# A Nanobody Against a Mixed Strand-and-Helix Surface

The target was the Pcc1-like subunit of the KEOPS complex from a Hadesarchaea archaeon. Its binding site set two chemical problems side by side. One strand, A7 to V12, offered backbone hydrogen-bonding groups as well as side chains. Beside it, a helix presented greasy residues (L68, I71, M78) interspersed with charged ones (R69, R75, E79). A binder therefore had to pair with a strand, cover an oily patch and answer charges of both signs.

Target sequence: MAIRSEAVVEMVFPAPELARKAMLALKPEEVSPGGRSSARISVRRKILRLEVEARDTPSLRAALNSLLRLITVVRDMMELEEG

The binder was a nanobody, numbered here sequentially along its chain. Its long CDR3 loop lay along the target's strand, while CDR1 and CDR2 faced the helix.

Starting parent sequence: QVQLQESGGGLVQAGGSLRLSCAASGSTSSIFYTGWYRQAPGKEREFVAGIIRSGNTRYADSVKGRFTISRDNAKNTVYLQMNSLKPEDTAVYYCAVTLAEISGGILRIPFNKDYWGQGTQVTVSS

A model of the two together, with the target as the first chain:
């Protein structure tokens, strides 16, 4: 019987330094208020890994949407690195 | 496995408006992020505006309040409405997409593998 929902998201960067900077930018979003979901953020080489757990499927979807909203933050960091 | 076709560029007087289109074909359901970028002669390519699958948007400070990015899912097209155009907006405008991949239950977003359009020229005369 499944009581929790999980998802894994991996973001692949052109360089390890960008993955680390993205982790630092996303770190404040690791804990969701109210305990409806949680996210673990880790980096290995060029890959930033998000492991998201939630109580049910709607909560998981909400957590994923919230984290993916931050993609523009990640893109901004990549543009700053180039310029 | 997507192809992007920009259109809508042209010559316009300062203060005028243009709407750029980025029409996507192929594996369009995989598109996670679409961005508009521009490059003026002798300058580096710069970010203009972006939209992610959820609908959230972001703008470069230089275009906030003047440009609006939007998406029509039925047409697989992302638009850039450019108002109050200035000569400084003169550039080749490109759209780019990042495709999300699902493998082994993992959603993968490869920011090292963007797909780019050919570009459309925008020229703003004084």
């Amino acid at each position: 019987m499944a009581i929790r929902s999980e998802a894994v998201v991996e973001m692949v960067f052109p360089a390890p330094e960008l993955a680390r900077k993205a982790m630092l930018a996303l770190k404040p979003e690791e804990v969701s208020p109210g305990g409806r979901s949680s996210a673990r953020i880790s980096v290995r080489r060029k890959i930033l890994r998000l492991e998201v757990e939630a109580r049910d499927t709607p909560s998981l979807r909400a957590a994923l949407n919230s984290l993916l909203r931050l993609i523009t933050v990640v893109r901004d960091m990549m543009e700053l690195e180039e310029g | 496995q997507v192809q992007l076709q920009e259109s809508g560029g042209g010559l316009v007087q300062a203060g005028g408006s243009l709407r750029l289109s980025c029409a996507a074909s192929g594996s369009t359901s995989s598109i996670f992020y679409t961005g508009w970028y521009r490059q003026a002669p002798g300058k580096e390519r710069e970010f203009v505006a972006g939209i992610i699958r959820s609908g959230n948007t972001r703008y470069a400070d230089s275009v906030k309040g003047r440009f609006t990015i939007s998406r029509d899912n039925a047409k697989n097209t992302v638009y850039l409405q450019m108002n109050s155009l200035k000569p400084e907006d003169t550039a080749v405008y490109y759209c780019a997409v990042t495709l999300a991949e699902i493998s082994g239950g993992i959603l993968r977003i490869p920011f090292n593998k963007d797909y780019w359009g050919q570009g459309t020229q925008v020229t703003v005369s004084s």

All structures and binding effects described below were computed; none was measured in a laboratory.

## 1. I109A

When I109A was modeled, the complex with the target was strongly destabilized. I109, in CDR3, had made backbone hydrogen bonds with the target's E10 and V12 while its side chain covered M11. With alanine, no dependable placement of the binder emerged. A likely reason is size: alanine is too small to cover M11 as isoleucine did. The parent sequence was retained.

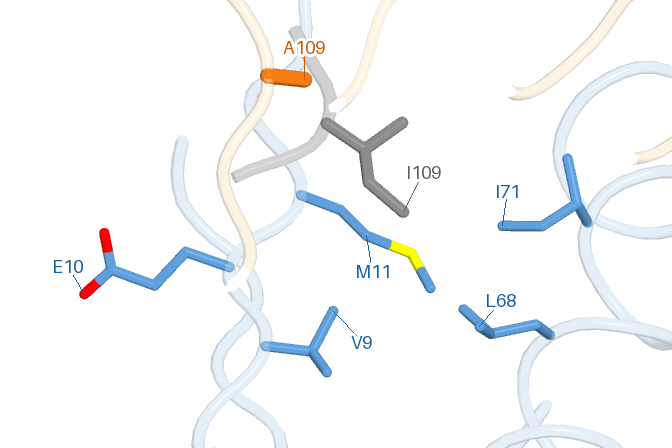
Close-up of I109A laid onto the parent pose, with the old side chain in gray, the new one in orange and target residues, including E10, M11 and I71, in blue. Each close-up shows one of several predicted models, with close polar atoms joined by dashes; the discussion ignores those that don't recur across predictions.

## 2. Y33Q + I109N

With Y33Q + I109N applied, binding to the target was presumably much reduced. In the parent, Y33 of CDR1 rested against the target's R75, and I109 paired with the strand and covered M11. Neither replacement could be placed with confidence. Asparagine's polarity probably suited the greasy M11 poorly, but the two changes came together and their shares cannot be separated. The parent sequence stood.

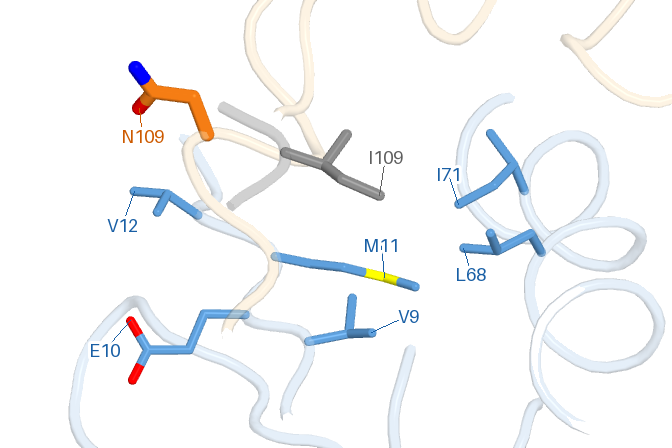
Close-up of I109N laid onto the parent pose, with the target's E10, M11, V12 and I71.

## 3. F32M + G105P

Note: F32M + G105P was expected to strengthen the complex with the target, by a plain margin. In CDR1, M32 kept the contacts F32 had made with the target's L68 and I71, as a flexible, greasy side chain plausibly could. In CDR3, residue 105 only grazed V8 both before and after. Elsewhere, I109 gained contact with I71. Which change mattered more is unknown. This mutant became the parent sequence.

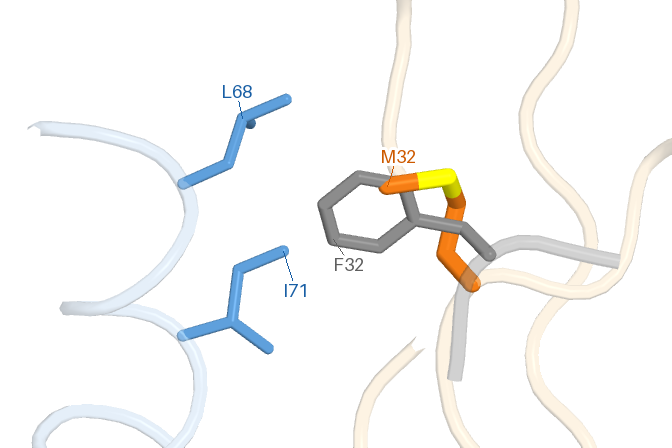
Close-up of F32M, with the target's L68 and I71.

## 4. S54V + I109L

Following S54V + I109L, the binder–target complex showed severely impaired predicted binding. S54, in CDR2, had made only slight contact with the target's R69. I109 had bonded through its backbone to E10 and V12 and lain against I71. The model settled on no trustworthy arrangement for the mutant. Both new side chains were greasy, like much of the site, so the old contacts do not explain the loss. The parent sequence was unchanged.

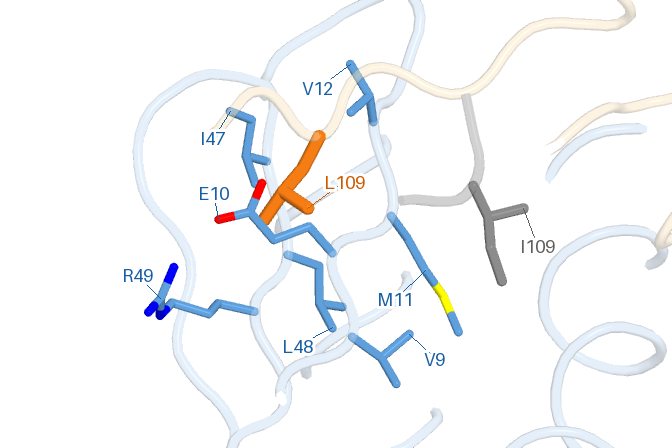
Close-up of I109L laid onto the parent pose, with the target's E10, M11 and V12.

## 5. L107A + D114A

When L107A + D114A was modeled, the complex with the target was strongly destabilized. Both residues belong to CDR3. L107 had shared backbone hydrogen bonds with the target's V8 and E10 and covered V9; D114 had formed a salt bridge with R75. Alanine is smaller than leucine and, unlike aspartate, carries no charge, so both contacts were probably weakened. The mutant's pose was unreliable, and the pair leaves the blame undivided. The parent sequence was kept.

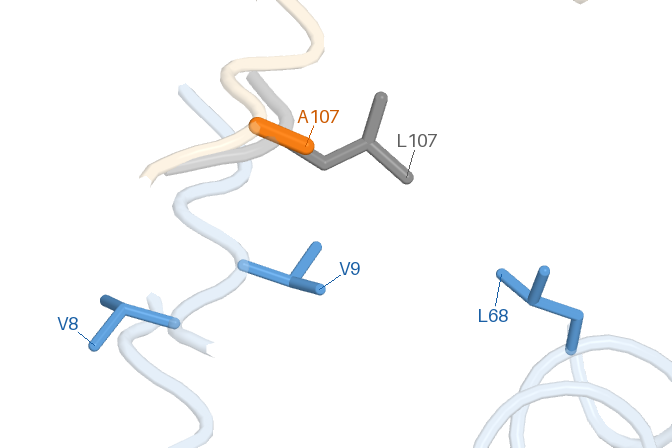
Close-up of L107A, with the target's V8, V9 and L68.

## 6. I109L

With I109L applied, binding to the target was presumably much reduced. This was one of the changes from mutant 4, now alone. I109 had held the strand through E10 and V12 and touched I71; with leucine, the predicted placement was again lost. Leucine is as greasy as isoleucine and of equal size, so neither property accounts for the result, and the contacts offer no further clue. The parent sequence remained in place.

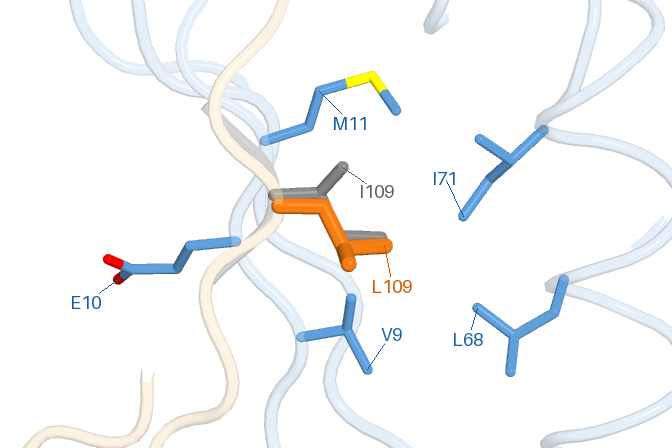
Close-up of I109L, with the target's E10, M11 and I71.

## 7. S54V

Note: S54V was expected to strengthen the complex with the target, again by a plain margin. This was the other half of mutant 4. Where serine had only skimmed the target's R69, V54 lay firmly against it. Valine's larger, greasier side chain probably covered the carbon-rich part of the arginine better. The mutant became the new parent sequence.

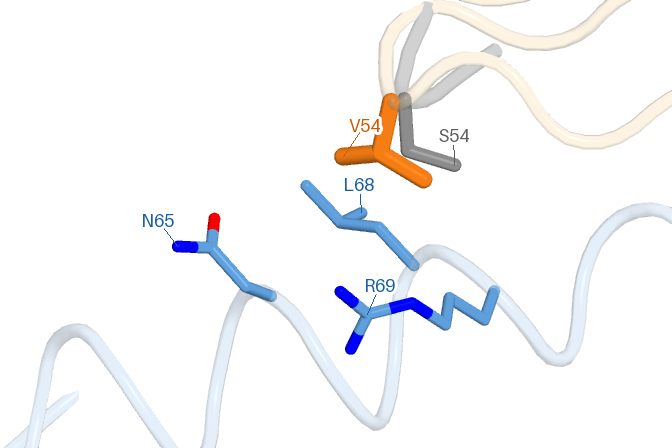
Close-up of S54V, with the target's N65, L68 and R69.

## 8. F111V

Following F111V, the binder–target complex showed severely impaired predicted binding. F111, in CDR3, had spread over the target's M11, F13, I71, V74, R75 and M78. V111 kept its backbone hydrogen bond with V12 but lost I71 and R75. The binder also shifted: M32 left L68 and I71, and Y37, a framework residue, lost its hydrogen bond to E79. New contacts from Y33 and I52 to L68 did not compensate. Valine was probably too small to fill phenylalanine's place. The parent sequence was not replaced.

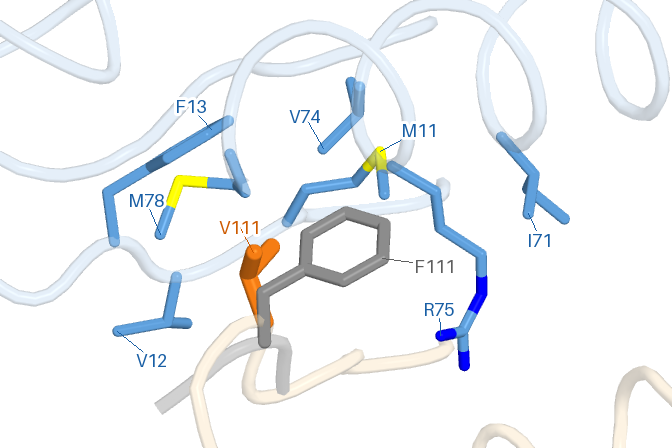
Close-up of F111V, with the target's F13, I71, R75 and M78.

## 9. L107T + R108Y

When L107T + R108Y was modeled, the complex with the target was strongly destabilized. In CDR3, L107 had paired with V8 and E10 and covered V9, all on the target, while R108 had bridged E10 and lain on V12. No credible pose was recovered. Tyrosine cannot replace arginine's positive charge opposite E10, a probable cost, though threonine may have contributed too. The parent sequence carried on.

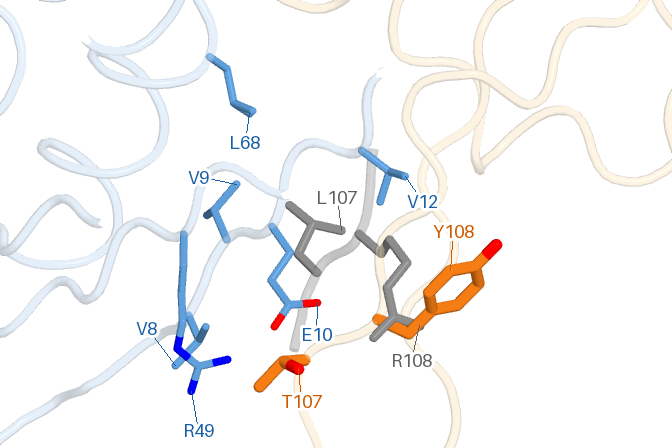
Close-up of L107T and R108Y laid onto the parent pose, with the target's V9, E10 and V12.

## 10. V54Y + N56Y

With V54Y + N56Y applied, binding to the target was presumably much reduced. Both CDR2 residues had touched the target's R69 in the parent. With two tyrosines, the modeled placement could no longer be trusted. Two bulky rings may have been too much for the space around one arginine, though neither change was seen alone. The parent sequence was left as it was.

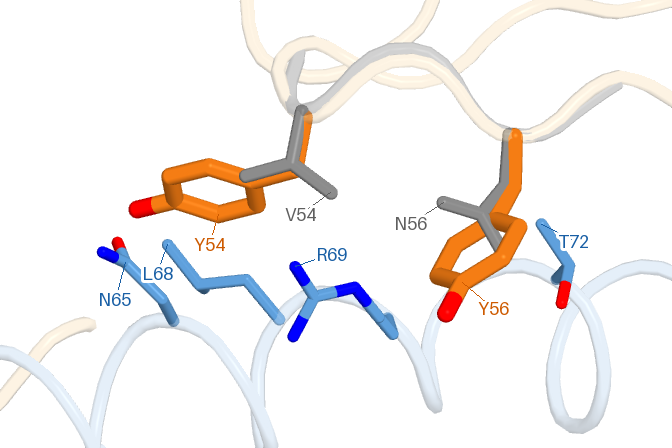
Close-up of V54Y and N56Y laid onto the parent pose, with the target's L68, R69 and T72.

## 11. Y33E + N112I

Note: Y33E + N112I was expected to weaken the complex with the target severely. Y33 had lain against the target's R75, and N112, in CDR3, against F13 and P14. The mutant gave no settled pose. By charge alone, glutamate might have suited R75, and isoleucine is greasy enough for F13 and P14, so the contacts do not explain the loss. The parent sequence stayed.

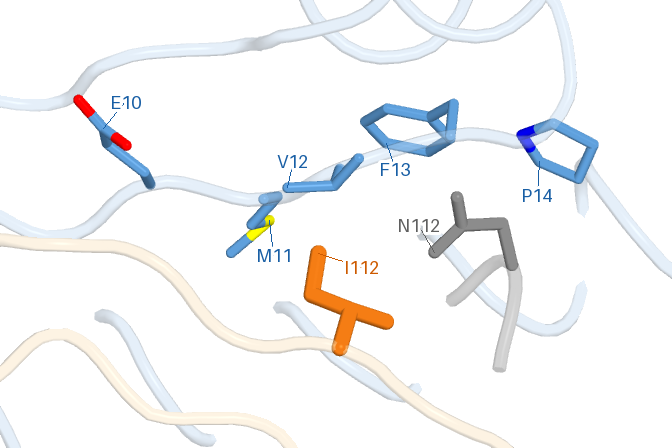
Close-up of N112I laid onto the parent pose, with the target's V12, F13 and P14.

## 12. I52M + P110A

Following I52M + P110A, the binder–target complex showed impaired predicted binding, a plain loss but a smaller one than a collapsed pose. M52, in CDR2, kept the target's R69 and I71, gained L68 and gave up T72. A110, in CDR3, grazed V12 just as proline had. N112 gained V12, but V54 lost R69. That last loss may have mattered, though the pair hides its source. The parent sequence was retained.

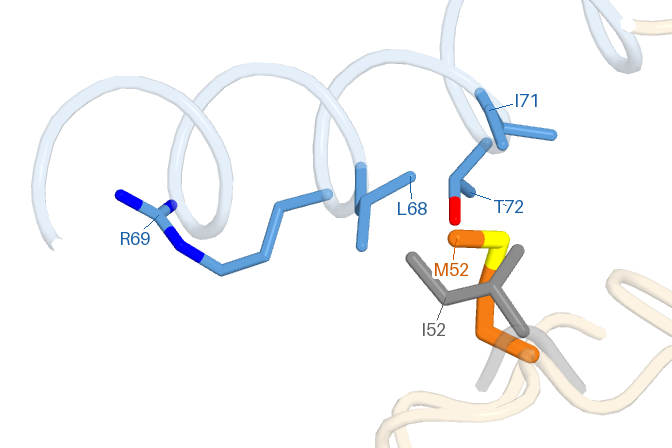
Close-up of I52M, with the target's L68, R69, I71 and T72.

## 13. P110F

When P110F was modeled, the complex with the target was stabilized, by a plain margin. P110 had hardly met the target's V12, whereas F110 lay squarely on it, probably because its large aromatic ring offered more greasy surface. Elsewhere, V54 reached L68, T98 of CDR3 formed a hydrogen bond to R75, and N112 also covered V12. This mutant became the parent sequence.

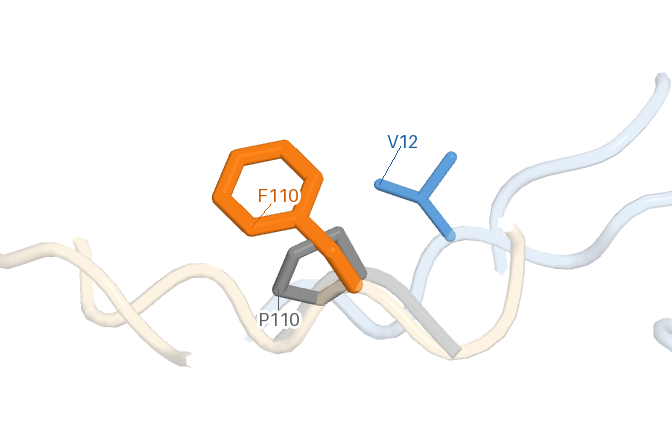
Close-up of P110F, with the target's V12.

## 14. F111P + N112P

With F111P + N112P applied, binding to the target was presumably much reduced. Both parent residues had made backbone hydrogen bonds with the target's V12, and F111 had covered the greasy cluster around F13 and M78. The mutant was placed quite differently, with P111 grazing S66 and P112 against S66 and R69. Proline's rigid ring was probably a poor fit for strand pairing, and the aromatic surface was gone as well. The parent sequence held.

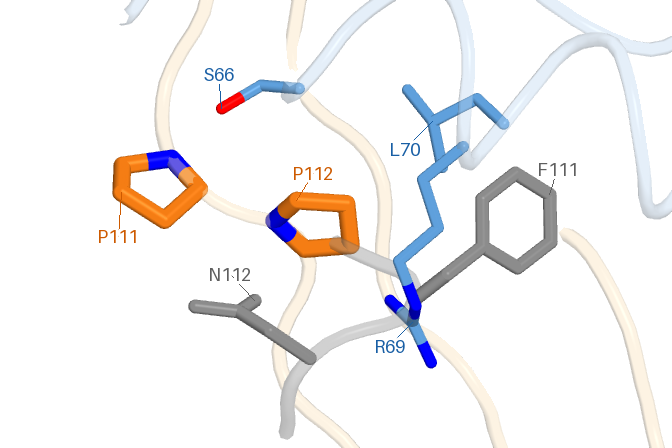
Close-up of F111P and N112P, the old binder laid onto the new pose, with the target's S66, R69 and L70.

## 15. I109L

Note: I109L was expected to leave the complex with the target essentially unchanged. With F110 now alongside, L109 kept its backbone bonds to the target's E10 and V12, still covered M11 and I71, and added V9. The binder shifted: R45, in the framework, gained a salt bridge with E79, while Y37 lost its hydrogen bond there. Leucine's similar size and greasiness fit this result, but not the earlier failures. The parent sequence was kept.

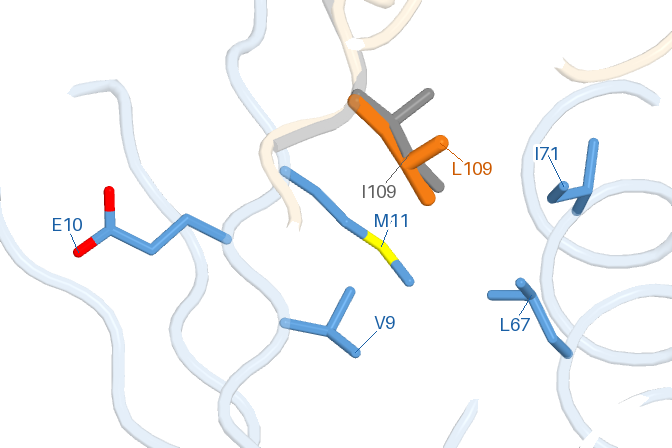
Close-up of I109L, with the target's V9, E10, M11 and I71.

## 16. I106T + N112I

Following I106T + N112I, the binder–target complex showed severely impaired predicted binding. In CDR3, I106 had covered the target's V8 and E10, and N112 had bonded to V12 through its backbone while touching F13 and P14. The model found no convincing pose. Threonine's smaller, more polar side chain probably covered V8 less well, but N112I may share the blame. The parent sequence was not displaced.

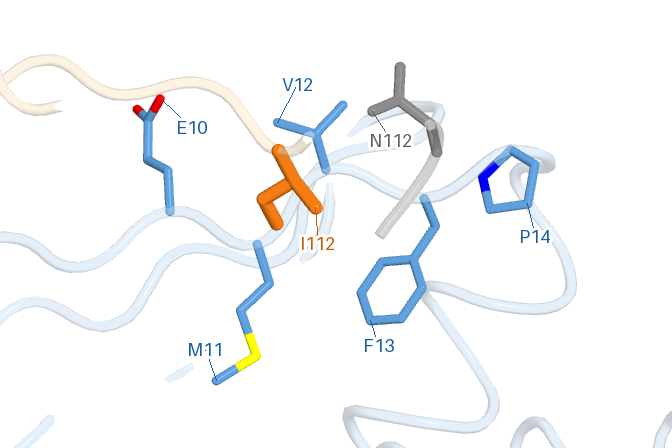
Close-up of N112I laid onto the parent pose, with the target's V12, F13 and P14.

## The final sequence

The best design overall was the P110F mutant, which carried F32M, S54V, G105P and P110F. Its predicted binding was far better than that of the starting sequence, although its modeled interface earned only moderate confidence.

Final sequence: QVQLQESGGGLVQAGGSLRLSCAASGSTSSIMYTGWYRQAPGKEREFVAGIIRVGNTRYADSVKGRFTISRDNAKNTVYLQMNSLKPEDTAVYYCAVTLAEISGPILRIFFNKDYWGQGTQVTVSS

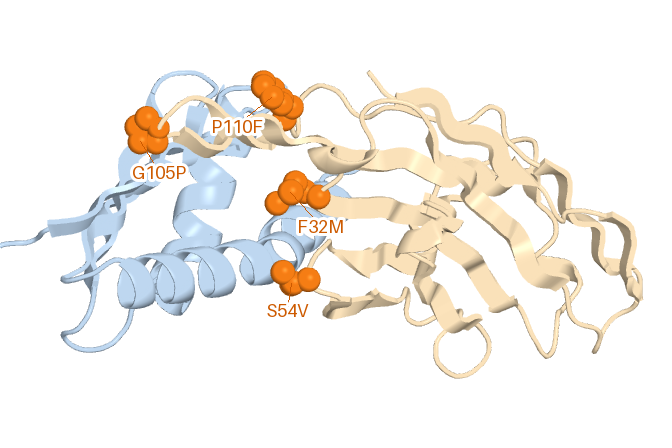
The whole final complex, with the target in pale blue, the binder in pale orange and the side chains that differ from the start as orange spheres.

## What this target wants from a binder

The predictions favor a CDR3 that pairs with the target's strand from V8 to V12, using the backbone of binder residues 105 to 112. Within it, position 111 wants a large aromatic side chain over F13, I71 and M78; valine fell well short. Position 110 gains from phenylalanine on V12. Position 109 wants a sizeable greasy residue: alanine failed alone and asparagine failed in a pair, while leucine was tolerated only once F110 was present.

Charges appear to need matching partners: R108 with the target's E10, and D114 with R75. Greasy residues at 106 and 107 also look valuable. Changes at these four positions were modeled only in pairs, so their separate worth remains uncertain.

Facing the helix, methionine at 32 suits L68 and I71, and valine at 54 suits R69 and L68. Isoleucine at 52 and asparagine at 56 are best kept, though the evidence there is also from pairs. The same caution applies to Y33 and N112, whose replacements always failed in company.

The predictions advise against prolines at 111 and 112, paired tyrosines at 54 and 56, and small side chains where CDR3 covers the greasy surface.